# Designing a minibinder against a rubrerythrin domain

The target was a bacterial protein containing a rubrerythrin diiron-binding domain. Its site was a largely helical surface that mixed charged and hydrophobic side chains.

Target sequence: MPTVFTAREIAESAVEKEMKRRDFYANVTKLSTDPEMAKLFEFLTAEEDRHVATFKKLRDQVPVEEVRPEEYDADMQAYMDSVVEERLYSKIDSKDFVQNAIEAKDVFRLAIALEKDAILFFWEFLPYVNDKDKKLVRTLIDEEKGHIRLLWKMKQELGQ

Starting 87-residue minibinder: GKERREARRKAFRAVRDVILDLVNPFLSPEDIEELKRLFKKLEKAKEPGDMREVAKEIVEVLDPIDDPDIQDEALDLVGEMLEILLQ

In silico complex, binder last:
Amino acid sequence: MPTVFTAREIAESAVEKEMKRRDFYANVTKLSTDPEMAKLFEFLTAEEDRHVATFKKLRDQVPVEEVRPEEYDADMQAYMDSVVEERLYSKIDSKDFVQNAIEAKDVFRLAIALEKDAILFFWEFLPYVNDKDKKLVRTLIDEEKGHIRLLWKMKQELGQ
Amino acid sequence: GKERREARRKAFRAVRDVILDLVNPFLSPEDIEELKRLFKKLEKAKEPGDMREVAKEIVEVLDPIDDPDIQDEALDLVGEMLEILLQ
């Protein structure tokens, strides 16, 4: 990865990650045969859809910055790190992957891991957010923590 | 400068100690030693991306703790460590 992403690149990555997580939850909603599980993931899908809209707005407020020549090696590193992180995210929007996760009783573990990844990414994003919008990002962190509690509770209820 | 770096290091280590006290009853001695190693690695990380990757490793050591209140508090404290380092 570049040792430093531009603020705009970080915001665009946040949008992409939110969209992939939303699609994962939407697929769980469609493929689950448990009605309470489907209801939970339908709610989570709507919540992530809202987060996508929020991050697009934040992205559009971040100034576009030019990459300086001395950061060329950093751009190569950013590409390599994005490839590594994209491996999990590139699969979670696949219906086959989601069906396999449901059958393996692994959906809640994956969902909780994805929510935790999002929270850590939001903490990393905070220094690049305008002071007036930092409270909004902290609210999103609190919402994702709420999602983890809901997921954990249903995981226990279903014995998964 | 030097005084700011020292204050930041002290704040990081205070949060580290709170996390260790919080999770000690739930983890094996081996997991506690791994956490200590990861906190040293996090403190030495120079780049935001490296910091996030180490924070993910820390959260993974904590994942087996089957207590949502502990998980919630630990995640907040890890986030606070990141915020301290990114200042």

All structures and changes in binding came from computation, not experiment. Each mutant was compared with the parent sequence, meaning the best design up to that point. Edits always refer to the binder.

## The third and fourth helices of the binder

L75A/E83D was expected to reduce affinity greatly, and no reliable bound structure emerged. Binder L75 had rested on target I119, while E83 had lain against target W123 and paired with target R138. Shortening both side chains may have removed too much contact.

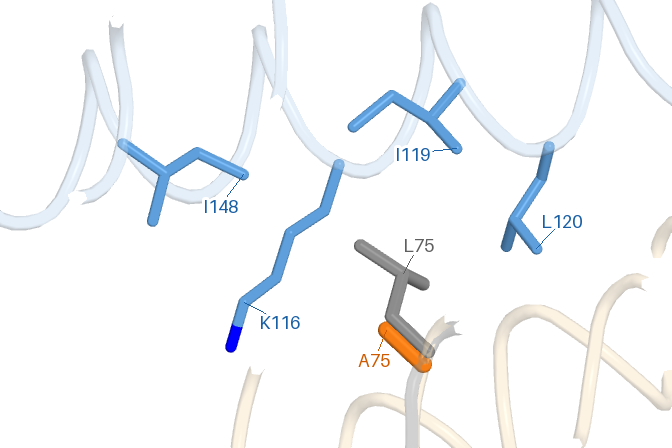
L75A, superimposed on the parent's pose near target K116, I119, L120 and I148, with the old side chain gray, the new one orange and target residues blue. These views use one predicted model apiece and draw its polar contacts as dashes; the text follows the consensus of the predictions, so the two can differ.

K2E/K56A left predicted binding essentially unchanged and was not kept. Binder position 2 had no lasting target contact with either residue. Alanine at 56 gave up a salt bridge to target D117 and most of the contact with target L120, suggesting that this lysine was dispensable.

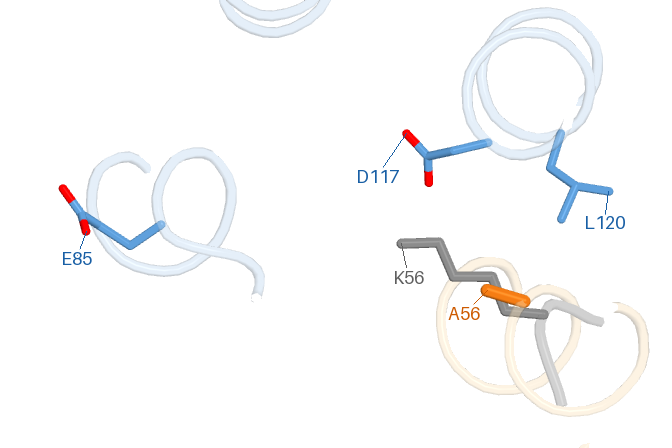
K56A beside target E85, D117 and L120.

E47Q/D76A brought a predicted loss. Binder E47 had only grazed target T3, and glutamine found no stable partner. D76 had formed a salt bridge with target K145, which alanine could not, making this the likelier cause.

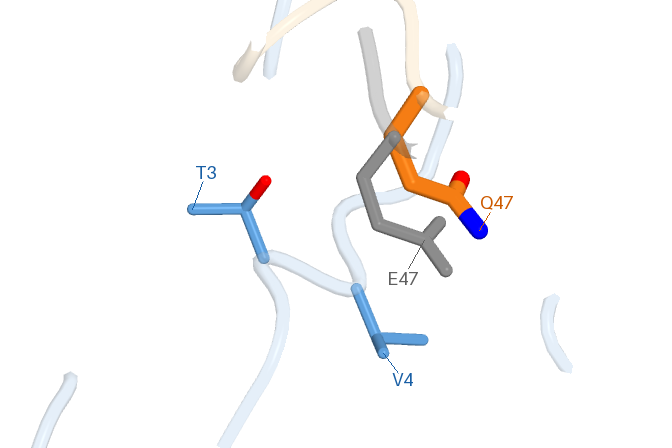
E47Q near target T3 and V4.

V59S/D76R was predicted to diminish binding sharply, leaving no dependable model of the complex. Serine replaced a hydrophobic contact with target K116 and L120. Arginine put a positive charge where aspartate had paired with target K145, so repulsion may have contributed.

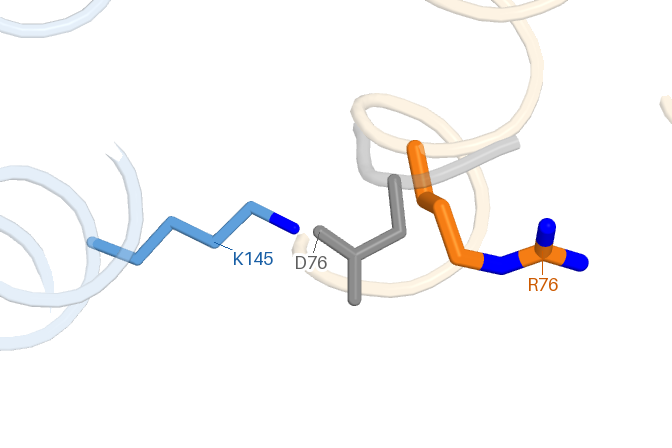
D76R with target K145.

## The two ends of the fourth helix

With D66E/D69K, the modelled interface deteriorated. In the binder loop before this helix, D66 had hydrogen-bonded to target W152 and Q156, whereas the longer glutamate only brushed W152. Reversing the charge at 69 also removed a salt bridge to target R149.

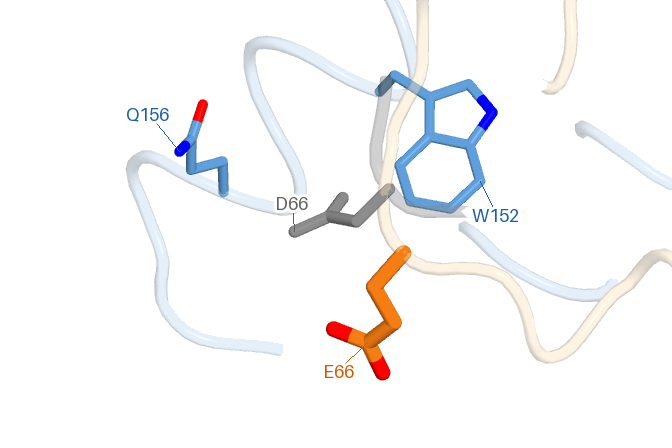
D66E beside target W152 and Q156.

P68V/E83N was expected to enhance affinity and became the parent sequence. Valine kept proline's contact with target W152 and added one with target R149, whose long side chain offers some nonpolar surface. Asparagine stayed against target W123 without the salt bridge to R138. That bridge therefore seemed unnecessary, as did binder D66's hydrogen bond to W152, which also disappeared.

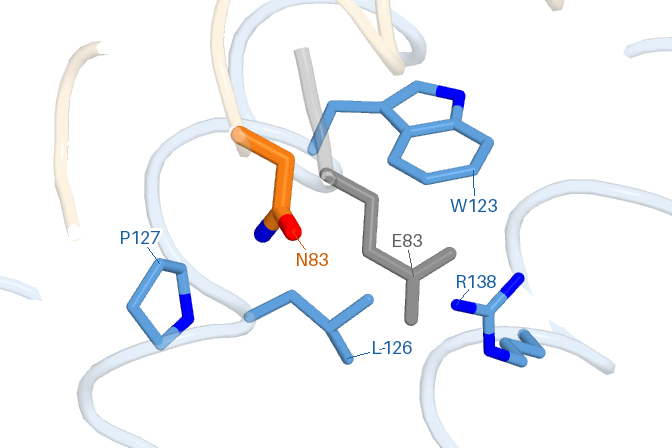
E83N among target W123, L126, P127 and R138.

## Charged side chains and the surface around target W123

R52M/D66T gave a predicted loss. Binder R52 had formed salt bridges with target D117 and E124, despite lying near the positive target K17. Methionine lay against target L120, F121 and E124 but could not pair with acids, which probably mattered. Threonine at 66 made closer contact with target W152.

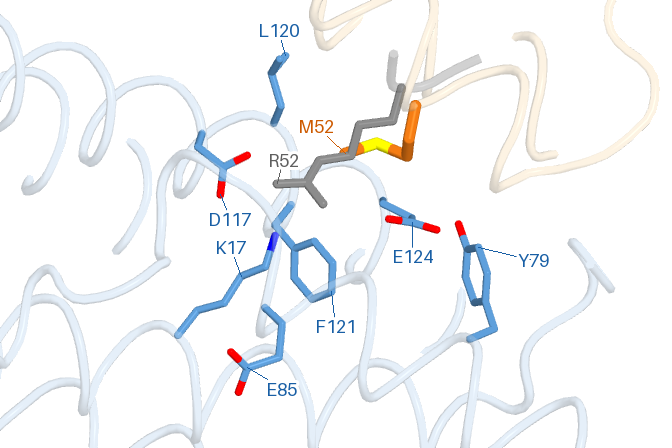
R52M with target K17, D117, L120, F121 and E124.

Q71D/N83W made no appreciable difference to predicted affinity, so the parent sequence stood. Aspartate turned a hydrogen bond to target K116 into a salt bridge. Tryptophan spread beyond target W123 to L126, P127 and K134, while binder L75 lost contact with target L120. More contact did not automatically mean a better design.

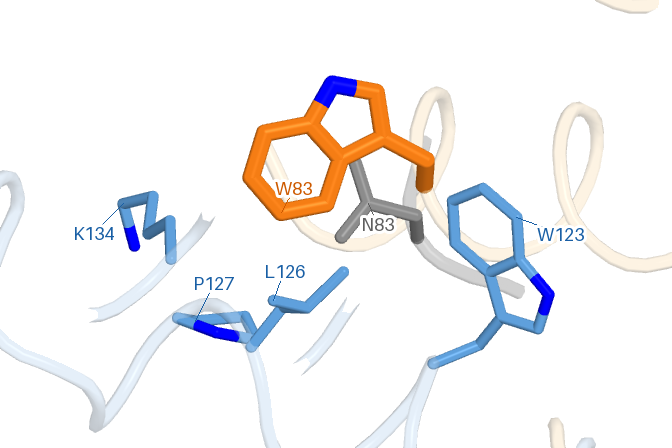
N83W against target W123, L126, P127 and K134.

After G79L/E80K, the modelled interface was about as good as before, and neither edit was retained. Leucine reached target I119, where glycine had offered little, but lysine abandoned glutamate's contact with target W123. Binder M51 and L82 gained W123, while L75 lost target K116 and I119. These exchanges may have cancelled out.

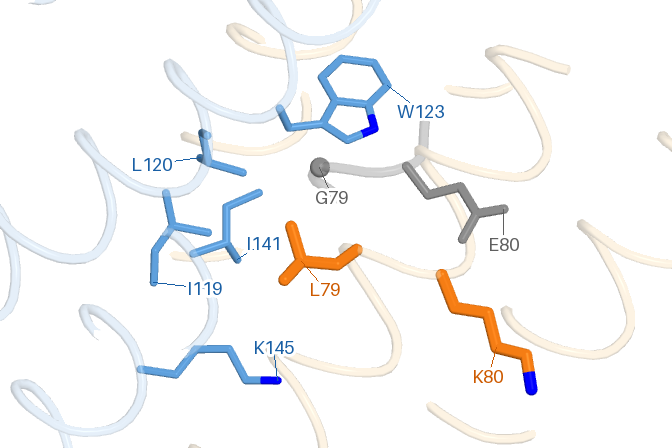
G79L/E80K near target I119, L120, W123, I141 and K145.

D76Q/G79V was expected to reduce affinity. Neutral glutamine lost the salt bridge to target K145, and valine only skimmed target I119, L120 and W123. Binder L75 also came away from target K116, I119 and L120, so both charge pairing and hydrophobic contact appeared to suffer.

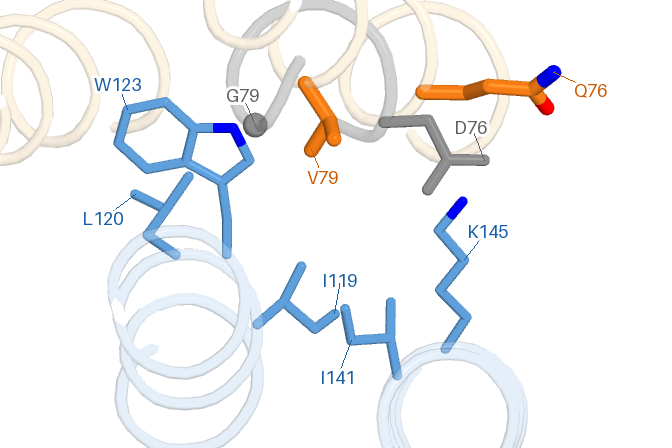
D76Q/G79V near target I119, L120, W123, I141 and K145.

## The third helix, its preceding loop and the core

E47K/E80Q was predicted to boost binding, and both edits were carried forward. Lysine came into light contact with target D75, an acid that plausibly suited it better than glutamate. Glutamine preserved the contact with target W123, and binder P48 gained one with target F5. These small changes did not clearly explain the result.

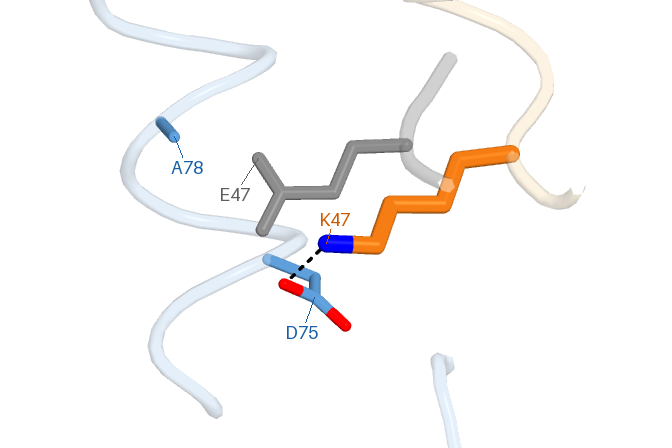
E47K beside target D75 and A78.

The modelled interface deteriorated with R52Y/D72P. In this parent sequence, R52 had paired with target E86, D117 and E124. Tyrosine added contacts with target S82 and V83 and hydrogen-bonded to D117, but carried no charge. Proline at 72 lost the salt bridges to target K145 and R149 and may have strained the helix, since it lacks a backbone NH.

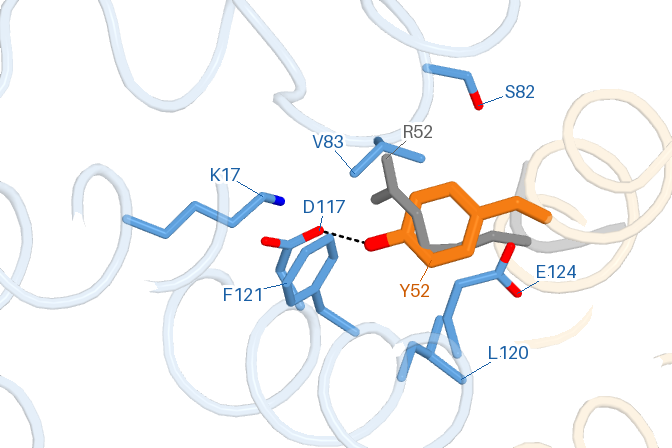
R52Y among target K17, S82, V83, D117, L120, F121 and E124.

A55L/D69G produced a large predicted loss. Leucine at 55 touched target L120 no better than alanine had, and binder L82 lost its contact there, perhaps through crowding. Glycine removed the salt bridge to target R149 and could also have loosened the helix.

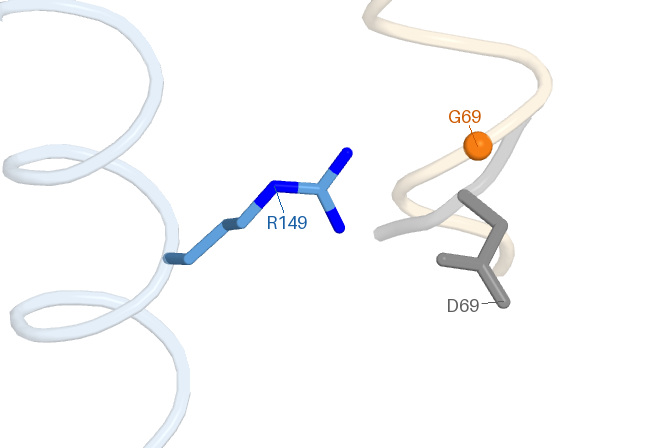
D69G with target R149.

A55E/L82Q was expected to reduce affinity severely, and the binder could no longer be placed with confidence. L82 had rested on target L120, with A55 at the edge of the same side chain. Polar groups there would be costly to bury against a leucine.

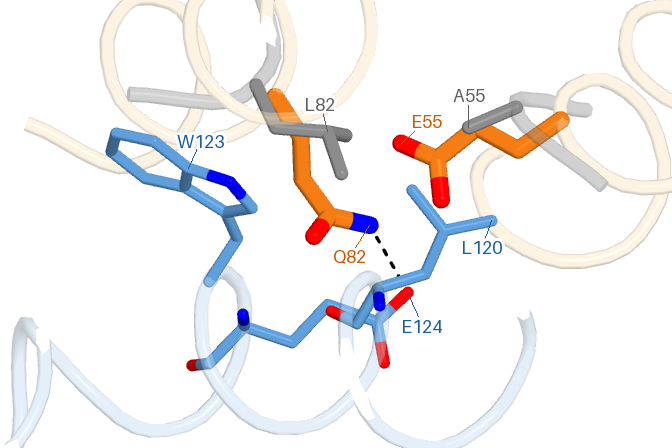
A55E/L82Q near target L120, W123 and E124.

For K47I/V78Y, predicted binding fell steeply. Isoleucine lost the light contact with target D75. Tyrosine reached target L120 more fully than valine, but binder L82 lost that leucine and K56 lost its salt bridge to target D117. The bulky ring may have disturbed the fit between the helices.

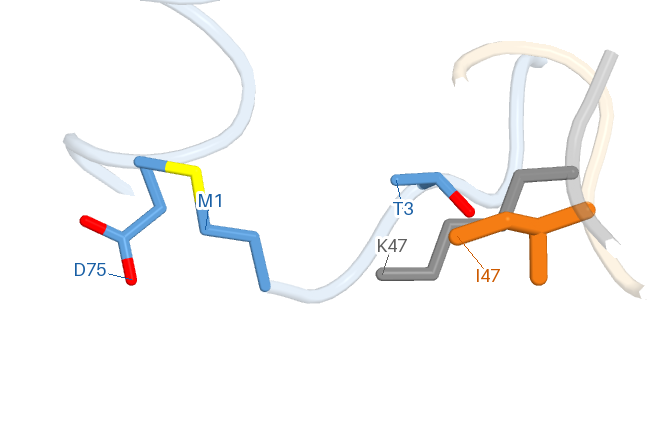
K47I near target M1, T3 and D75.

## The surfaces around target Y79 and K145

G49A/D72V yielded a predicted gain and became the parent sequence. Alanine settled against target A78 and Y79, where glycine had made little contact, and binder P48 and R52 also reached Y79. Valine gave up salt bridges to target K145 and R149 but lay against both and added target I148. Nonpolar contact seemed to compensate, although neither edit was tested alone.

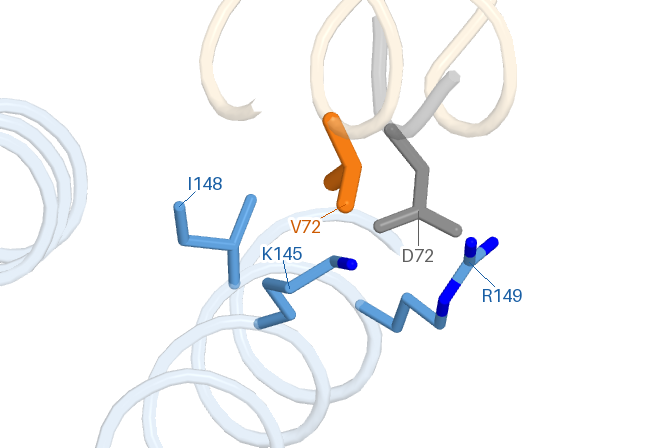
D72V against target K145, I148 and R149.

V72D/D76Y was predicted to diminish binding greatly. Aspartate at 72 restored the salt bridges to target K145 and R149 but lost I148. Tyrosine at 76 kept contact with target W123 while losing the hydrogen bond to it and the salt bridge to K145. An acid at 72 apparently could not make up for these losses.

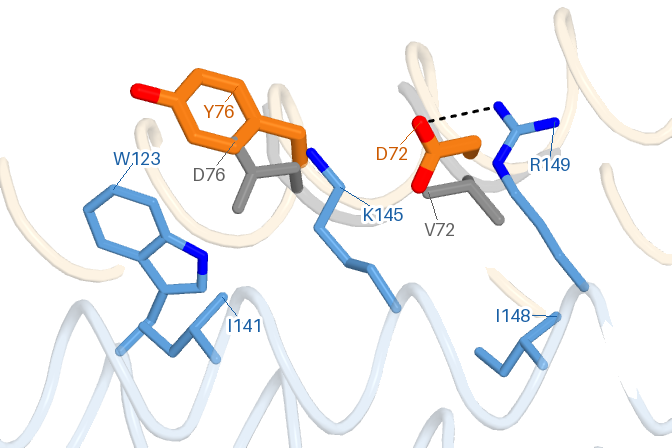
V72D/D76Y among target W123, I141, K145, I148 and R149.

## The interface as a whole

The best design carried E47K/G49A/P68V/D72V/E80Q/E83N. It showed a large predicted gain over the starting design, with a confidently modelled interface.

Final sequence: GKERREARRKAFRAVRDVILDLVNPFLSPEDIEELKRLFKKLEKAKKPADMREVAKEIVEVLDPIDDVDIQVEALDLVGQMLNILLQ

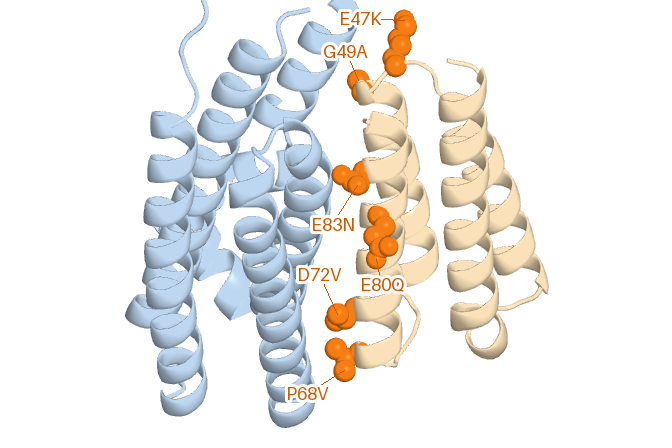
The final complex, with the target pale blue, the binder pale orange and side chains that differ from the start as orange spheres.

Because edits came in pairs, preferences at single positions remained inferences. The predictions favored a hydrophobic center, with binder L75 against target K116, I119 and L120, a small A55, and V78 and L82 left intact. Small nonpolar side chains suited the flanks: A49 against target A78 and Y79, V68 against target R149 and W152, and V72 against target K145, I148 and R149. Neutral amides at binder 80 and 83 suited target W123.

Among charges, the predictions favored binder R52 facing target E86, D117 and E124, D69 facing target R149, and D76 facing target K145. Every mutant that replaced one of these three fared worse. Binder K47 near target D75 was also favored, with weaker support, while the original salt bridges at 56, 72 and 83 appeared expendable. The changes to avoid were shrinking L75, adding bulk or polarity around target L120, putting proline or glycine into the early part of the fourth helix, and pointing positive charges at target K145 and R149.